Client: The target is a bacterial methionine aminopeptidase: MVEIKTAAELALMRRASGIVAEVLALLKMEVRPGISTAELNSLAERGIRAREALPAFLGYRGYPAALCVSINEEVVHGIPDAKRIVRDGDLVSLDLGAVYRGFYGDAAITVAVGTVGPERSRLMEVTEASLSAALSEVRSGARLGDVCHAVEKLVTKNGMSVVREFTGHGIGRHLHEEPSIPNYGKPGTGVTLRPGMTLAIEPMVCLGNPGVVVKSDGWTAVSADGSCTAHFEHTVAVTEAGCEILSVISHG

The starting nanobody is: EVQLVESGGGLVQAGDSLRLSCTASGRTPSLIIVAWFRQAPGKEREFVSVIDTYEGTTDYADSVRGRFSISADSAKNTVYLQMNSLKPEDTAVYYCAVLNSLGHAILSSPSLYAHWGQGTQVTVSS

How does it sit?

Consultant: These structures are computed, so every effect on binding is a prediction. Numbering each chain sequentially, the binder's CDR3 places Leu102 against the target's Phe57, Tyr60, Tyr63 and His77, while its His104 and Ile106 pair backbones with the target's Thr167 and Glu165. CDR1 and CDR2 gather around the target's Tyr60 and Arg61.

Client: The first round changes the binder's asparagine 100 to aspartate and leucine 102 to threonine. What happens?

Consultant: The pair is predicted to be damaging. Position 100 still rests on the target's Trp219. Thr102 gains a hydrogen bond to the target's His77 but loses Phe57, so this aromatic pocket may prefer a larger hydrophobic residue. The start remains the parent, the best design so far.

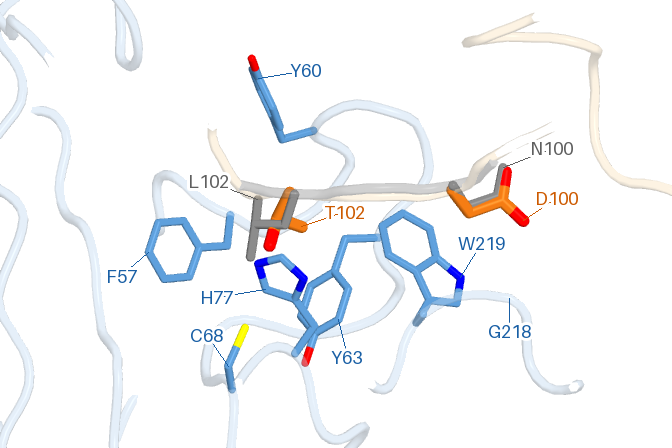
Leucine 102 to threonine and asparagine 100 to aspartate near the target's Phe57, His77 and Trp219, with old side chains gray, new ones orange and target residues blue. These views use one predicted model apiece and draw its polar contacts as dashes; the text follows the consensus of the predictions, so the two can differ.

Client: What about tyrosine 54 to asparagine, glutamate 55 to proline, asparagine 100 to phenylalanine and leucine 112 to aspartate?

Consultant: They are predicted to destabilize the complex severely, leaving no reliable placement to inspect. In the parent, Tyr54 and Glu55 hold the target's Tyr60, and Leu112 covers its Phe166 and Val214. Losing either patch could matter.

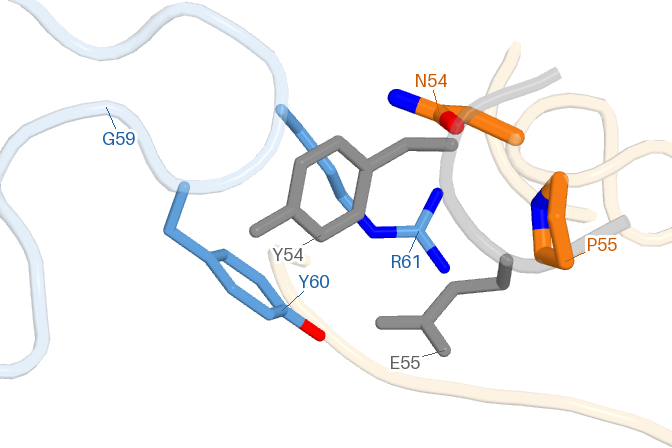
Tyrosine 54 to asparagine and glutamate 55 to proline beside the target's Tyr60 and Arg61.

Client: And asparagine 100 to arginine, histidine 104 to arginine and isoleucine 106 to valine?

Consultant: This set is predicted to be advantageous and becomes the parent. Arg104 keeps the backbone pairing and reaches the target's Glu178 with a salt bridge, also hydrogen-bonding to Ser180 and the Glu177 backbone. The binder's Arg100 stays on Trp219, and its Val106 keeps Glu165 but leaves Thr167. The added polar contacts may help, though no mutation is isolated.

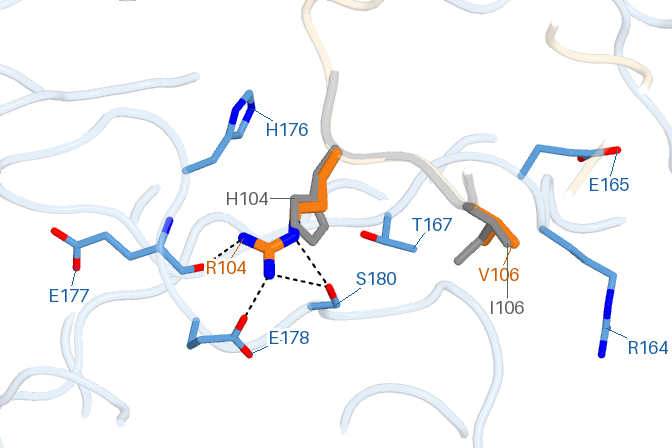
Histidine 104 to arginine and isoleucine 106 to valine near the target's Glu165, Thr167 and Glu178.

Client: Next come aspartate 52 to valine, glutamate 55 to aspartate and leucine 112 to phenylalanine.

Consultant: Together they are predicted to be highly damaging, and the binder's position becomes uncertain. Valine cannot reproduce Asp52's salt bridge to the target's Arg61, one possible cause among these changes.

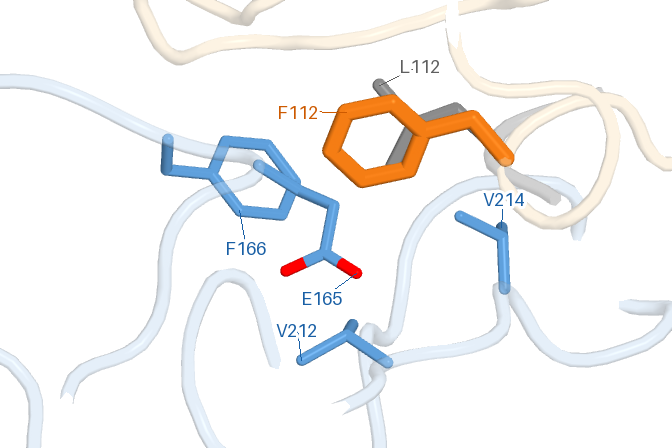
Leucine 112 to phenylalanine beside the target's Glu165, Phe166 and Val214.

Client: How about isoleucine 33 to tyrosine, arginine 100 to aspartate, serine 109 to lysine and serine 111 to arginine?

Consultant: These are predicted to destabilize the complex greatly. Arg111 forfeits serine's hydrogen bond to the target's Val212 backbone, and Lys109 only grazes Glu165. The binder's Tyr33 and Glu55 gain polar contacts with the target's Arg61, but its Ser101 and Gly103 lose their backbone bonds there, suggesting a disturbed CDR3.

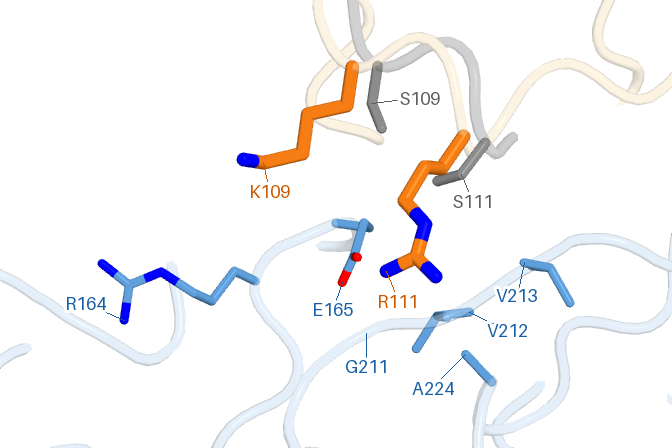
Serine 111 to arginine and serine 109 to lysine near the target's Glu165 and Val212.

Client: Then tyrosine 54 to phenylalanine, glutamate 55 to serine, serine 101 to aspartate and glycine 103 to lysine?

Consultant: The combination is predicted to be very damaging, despite new salt bridges from Asp101 to the target's Arg61 and from Lys103 to its Asp95, Asp106, Glu202 and Glu233. Phe54 packs as before, but Ser55 releases the target's Tyr60, and position 103 loses its backbone bond to Arg61. Burying lysine may cost more than its charge pairs repay.

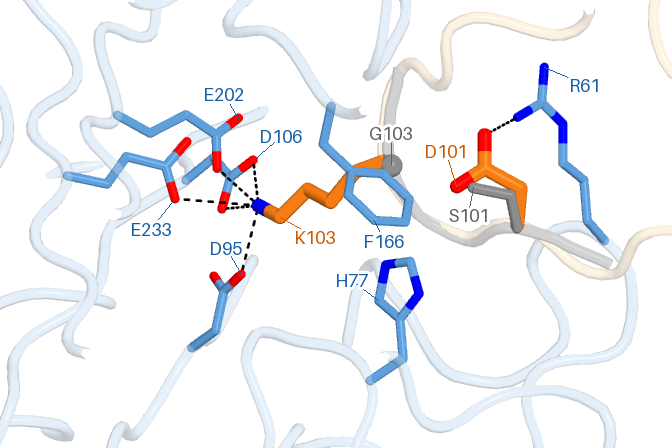
Glycine 103 to lysine and serine 101 to aspartate with the target's Arg61, Asp95, Asp106, Glu202 and Glu233.

Client: What of leucine 99 to phenylalanine, arginine 104 to threonine and serine 111 to leucine?

Consultant: They are predicted to destabilize the complex sharply. Phe99 meets the target's Phe166, and Thr104 hydrogen-bonds to its Thr167 and Gly168, but no longer reaches Glu178 or Ser180. Leu111 lacks the hydroxyl that bonded to the target's Val212. Those losses plausibly outweigh the gains.

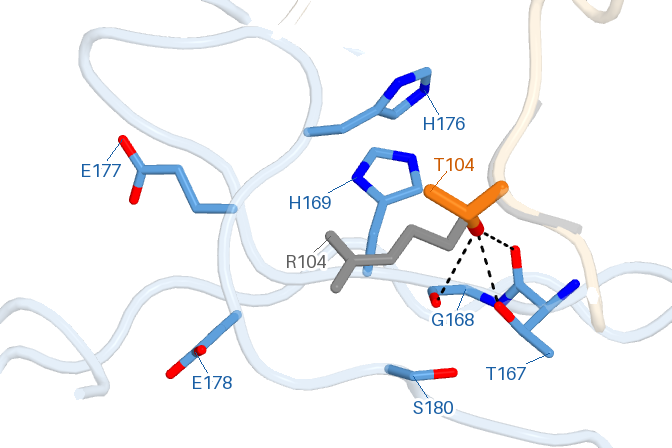
Arginine 104 to threonine among the target's Thr167, Gly168, Glu178 and Ser180.

Client: And serine 101 to threonine with proline 110 to glutamate?

Consultant: This pair is predicted to stabilize the complex, and both carry forward. The contacts don't explain why: Thr101 keeps the backbone bond to the target's Arg61, position 110 makes no lasting contact either way, and Arg104 even loses its bond to the target's Glu177.

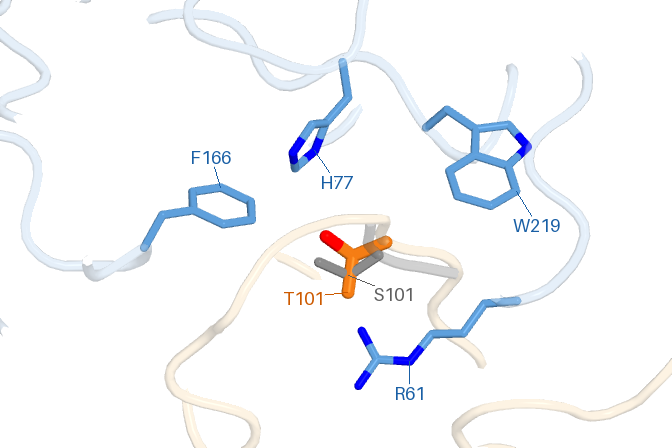
Serine 101 to threonine near the target's Arg61, Phe166 and Trp219.

Client: Now leucine 99 to methionine, leucine 107 to tyrosine, serine 109 to alanine and alanine 114 to leucine?

Consultant: The group is predicted to be advantageous, giving a new parent. Ala109 and Leu114 turn glancing contacts into packing on the target's Glu165 and Ser216, respectively. Tyr107 brushes its Arg61, and Met99 has no settled partner. A snugger rim may explain the gain, although the binder's Leu112 slips off Val214.

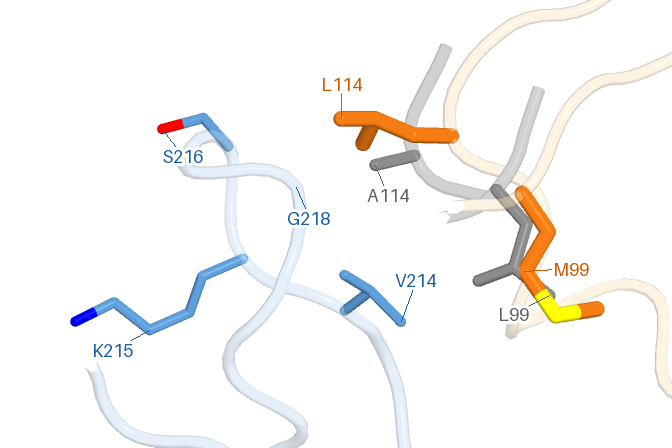
Alanine 114 to leucine and leucine 99 to methionine near the target's Val214 and Ser216.

Client: What about arginine 100 to phenylalanine and glycine 103 to aspartate?

Consultant: These are predicted to be damaging. Phe100 lies on the target's Gly218 and Trp219 but lacks the hydrogen bond that the parent's Arg100 makes to the Asp217 backbone. Asp103 brings negative charge close to the target's Asp95 and Glu202, probably causing repulsion.

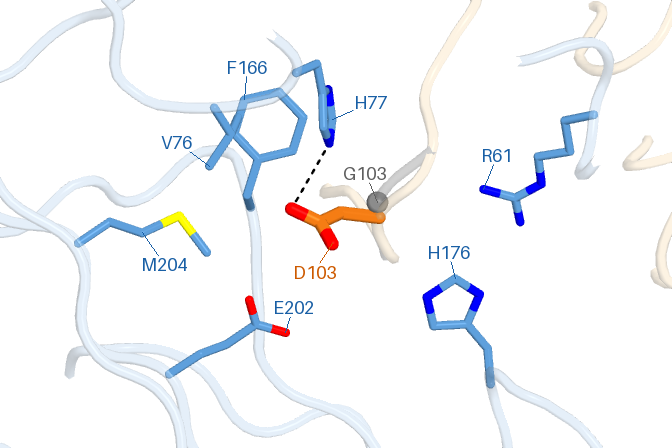
Glycine 103 to aspartate near the target's His77 and Glu202.

Client: And alanine 105 to lysine with serine 111 to valine?

Consultant: They are predicted to destabilize the complex strongly. Lys105 still touches the target's Phe166 but approaches its positive Arg61. Val111 cannot make serine's bond to the target's Val212, and the binder's Arg100 loses Asp217. Both repulsion and lost hydrogen bonds may contribute.

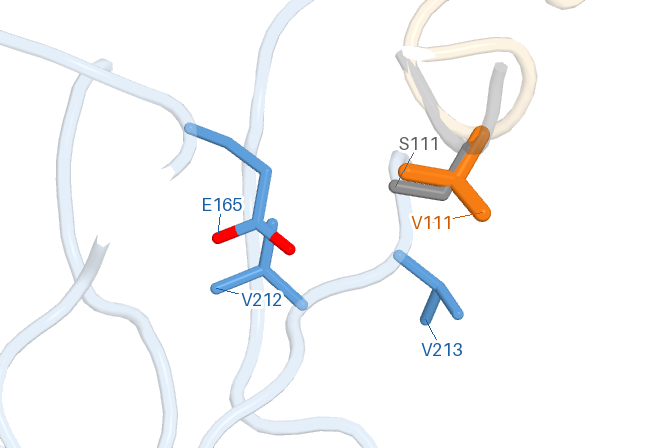
Serine 111 to valine beside the target's Glu165, Val212 and Val213.

Client: How do arginine 100 to asparagine and arginine 104 to histidine fare?

Consultant: These reversions are predicted to be tolerated, with little change, so the parent stays. Asn100 trades the target's Asp217 for its Arg61 backbone. His104 gives up the Glu178 salt bridge but adds a bond to the target's Thr167 and packs on Ser180. The arginines therefore seem dispensable as a pair here.

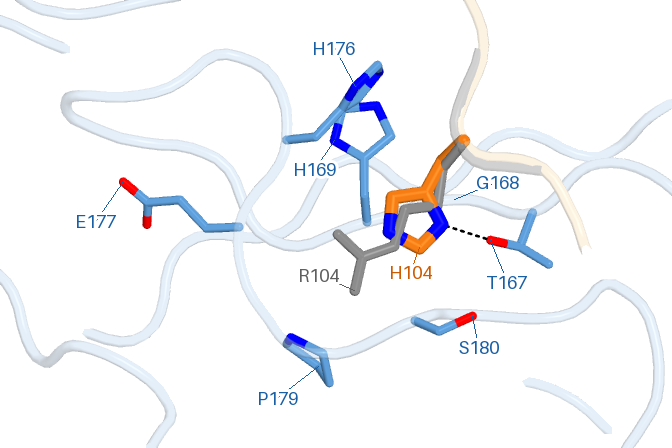
Arginine 104 to histidine among the target's Thr167, His169, His176 and Ser180.

Client: Then arginine 104 to isoleucine and leucine 112 to tryptophan?

Consultant: This pair is predicted to be severely damaging. Ile104 retains the backbone pairing but loses the target's His169, Glu178 and Ser180, a polar setting that probably suits it poorly. Trp112 reaches the target's Val214, yet the neighboring Ser111 loses its hydrogen bond, perhaps through crowding.

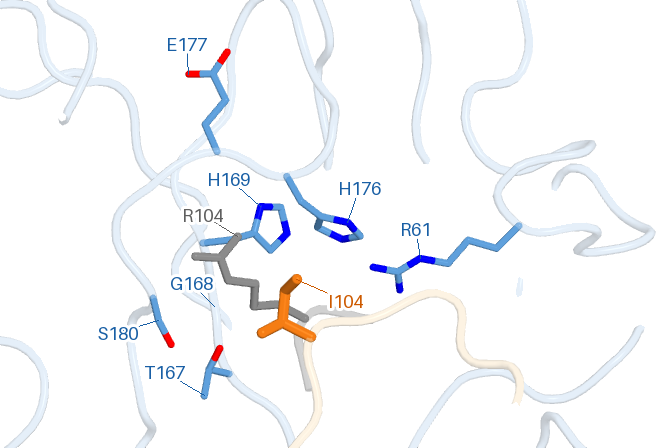
Arginine 104 to isoleucine near the target's His169, His176 and Ser180.

Client: What about aspartate 52 to glutamine and arginine 100 to alanine?

Consultant: They are predicted to destabilize the complex substantially. Gln52 reduces the salt bridge with the target's Arg61 to a hydrogen bond, and the binder's Glu55 takes up the charge pairing while losing its packing on Tyr60. Ala100 keeps the target's Trp219 but not Asp217. The change around Arg61 may matter more, since asparagine at 100 also lacks the Asp217 bond.

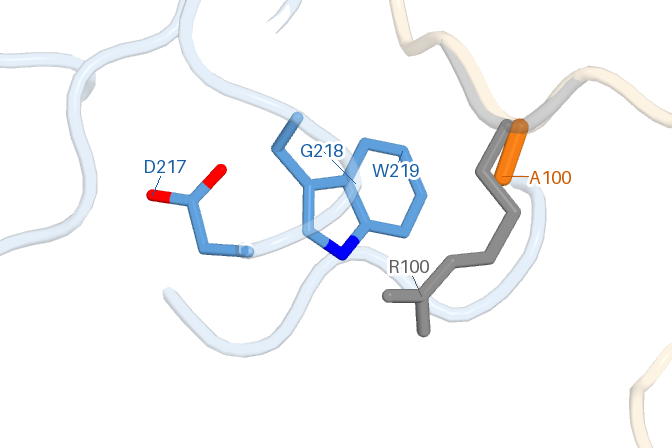
Arginine 100 to alanine beside the target's Asp217, Gly218 and Trp219.

Client: And isoleucine 33 to tryptophan, glycine 103 to leucine and tyrosine 107 to aspartate?

Consultant: The set is predicted to be highly damaging. Trp33 still packs on the target's Arg61, while Asp107 loses touch with it. Leu103 keeps its backbone bonds and adds packing on the target's Val76, His77, Phe166 and Met204. The contacts give no clear cause, though the added bulk may strain the fit.

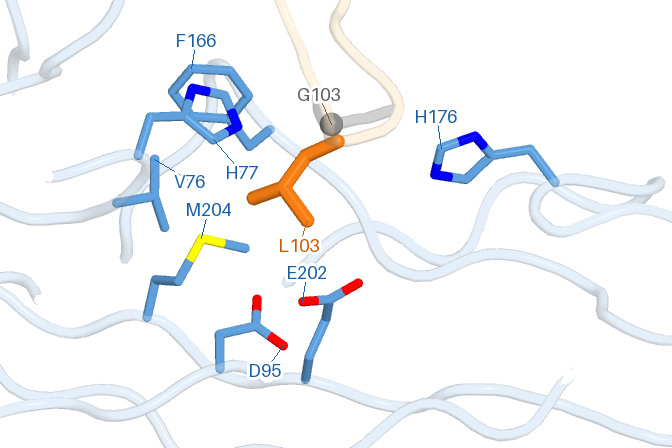
Glycine 103 to leucine among the target's Val76, His77, Phe166 and Met204.

Client: Which design comes out best?

Consultant: The parent from round nine, which is predicted to be strongly advantageous over the start and has a confidently modeled interface: EVQLVESGGGLVQAGDSLRLSCTASGRTPSLIIVAWFRQAPGKEREFVSVIDTYEGTTDYADSVRGRFSISADSAKNTVYLQMNSLKPEDTAVYYCAVMRTLGRAVYSAESLYLHWGQGTQVTVSS

It carries the starting design's changes to Met99, Arg100, Thr101, Arg104, Val106, Tyr107, Ala109, Glu110 and Leu114.

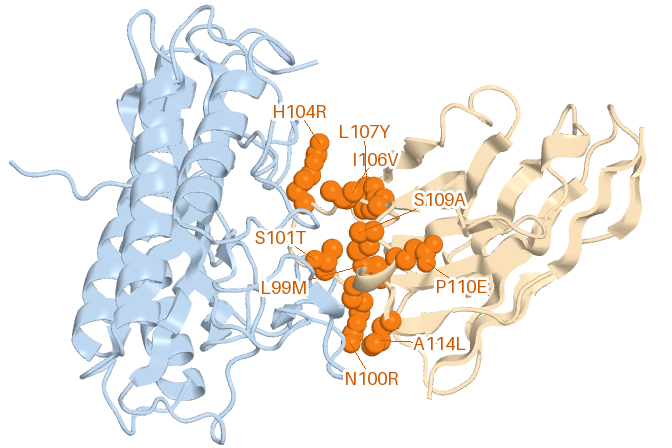
The whole final complex, with the target pale blue, the binder pale orange and side chains that differ from the start as orange spheres.

Client: So what does this target want from a binder?

Consultant: The predictions favor surrounding the target's Tyr60 and Arg61 with the binder's acidic Asp52 and Glu55, aromatic Tyr54 and aliphatic Ile32 and Ile33. In CDR3, they favor hydrophobic Leu102 in the aromatic pocket, small residues at 103 and 105, and arginine or histidine at 104, with 104 and 106 pairing backbones with the target. Arginine or asparagine suits position 100, against the target's Trp219. Ser111 supplies a hydroxyl for the target's Val212 backbone, while Ala109, Leu112 and Leu114 provide nonpolar packing at the rim.

They disfavor any tested side chain at 103, lysine at 105, threonine or isoleucine at 104, and losing Asp52's charge or Ser111's hydroxyl. Because mutations always come in groups, each of these preferences is an inference.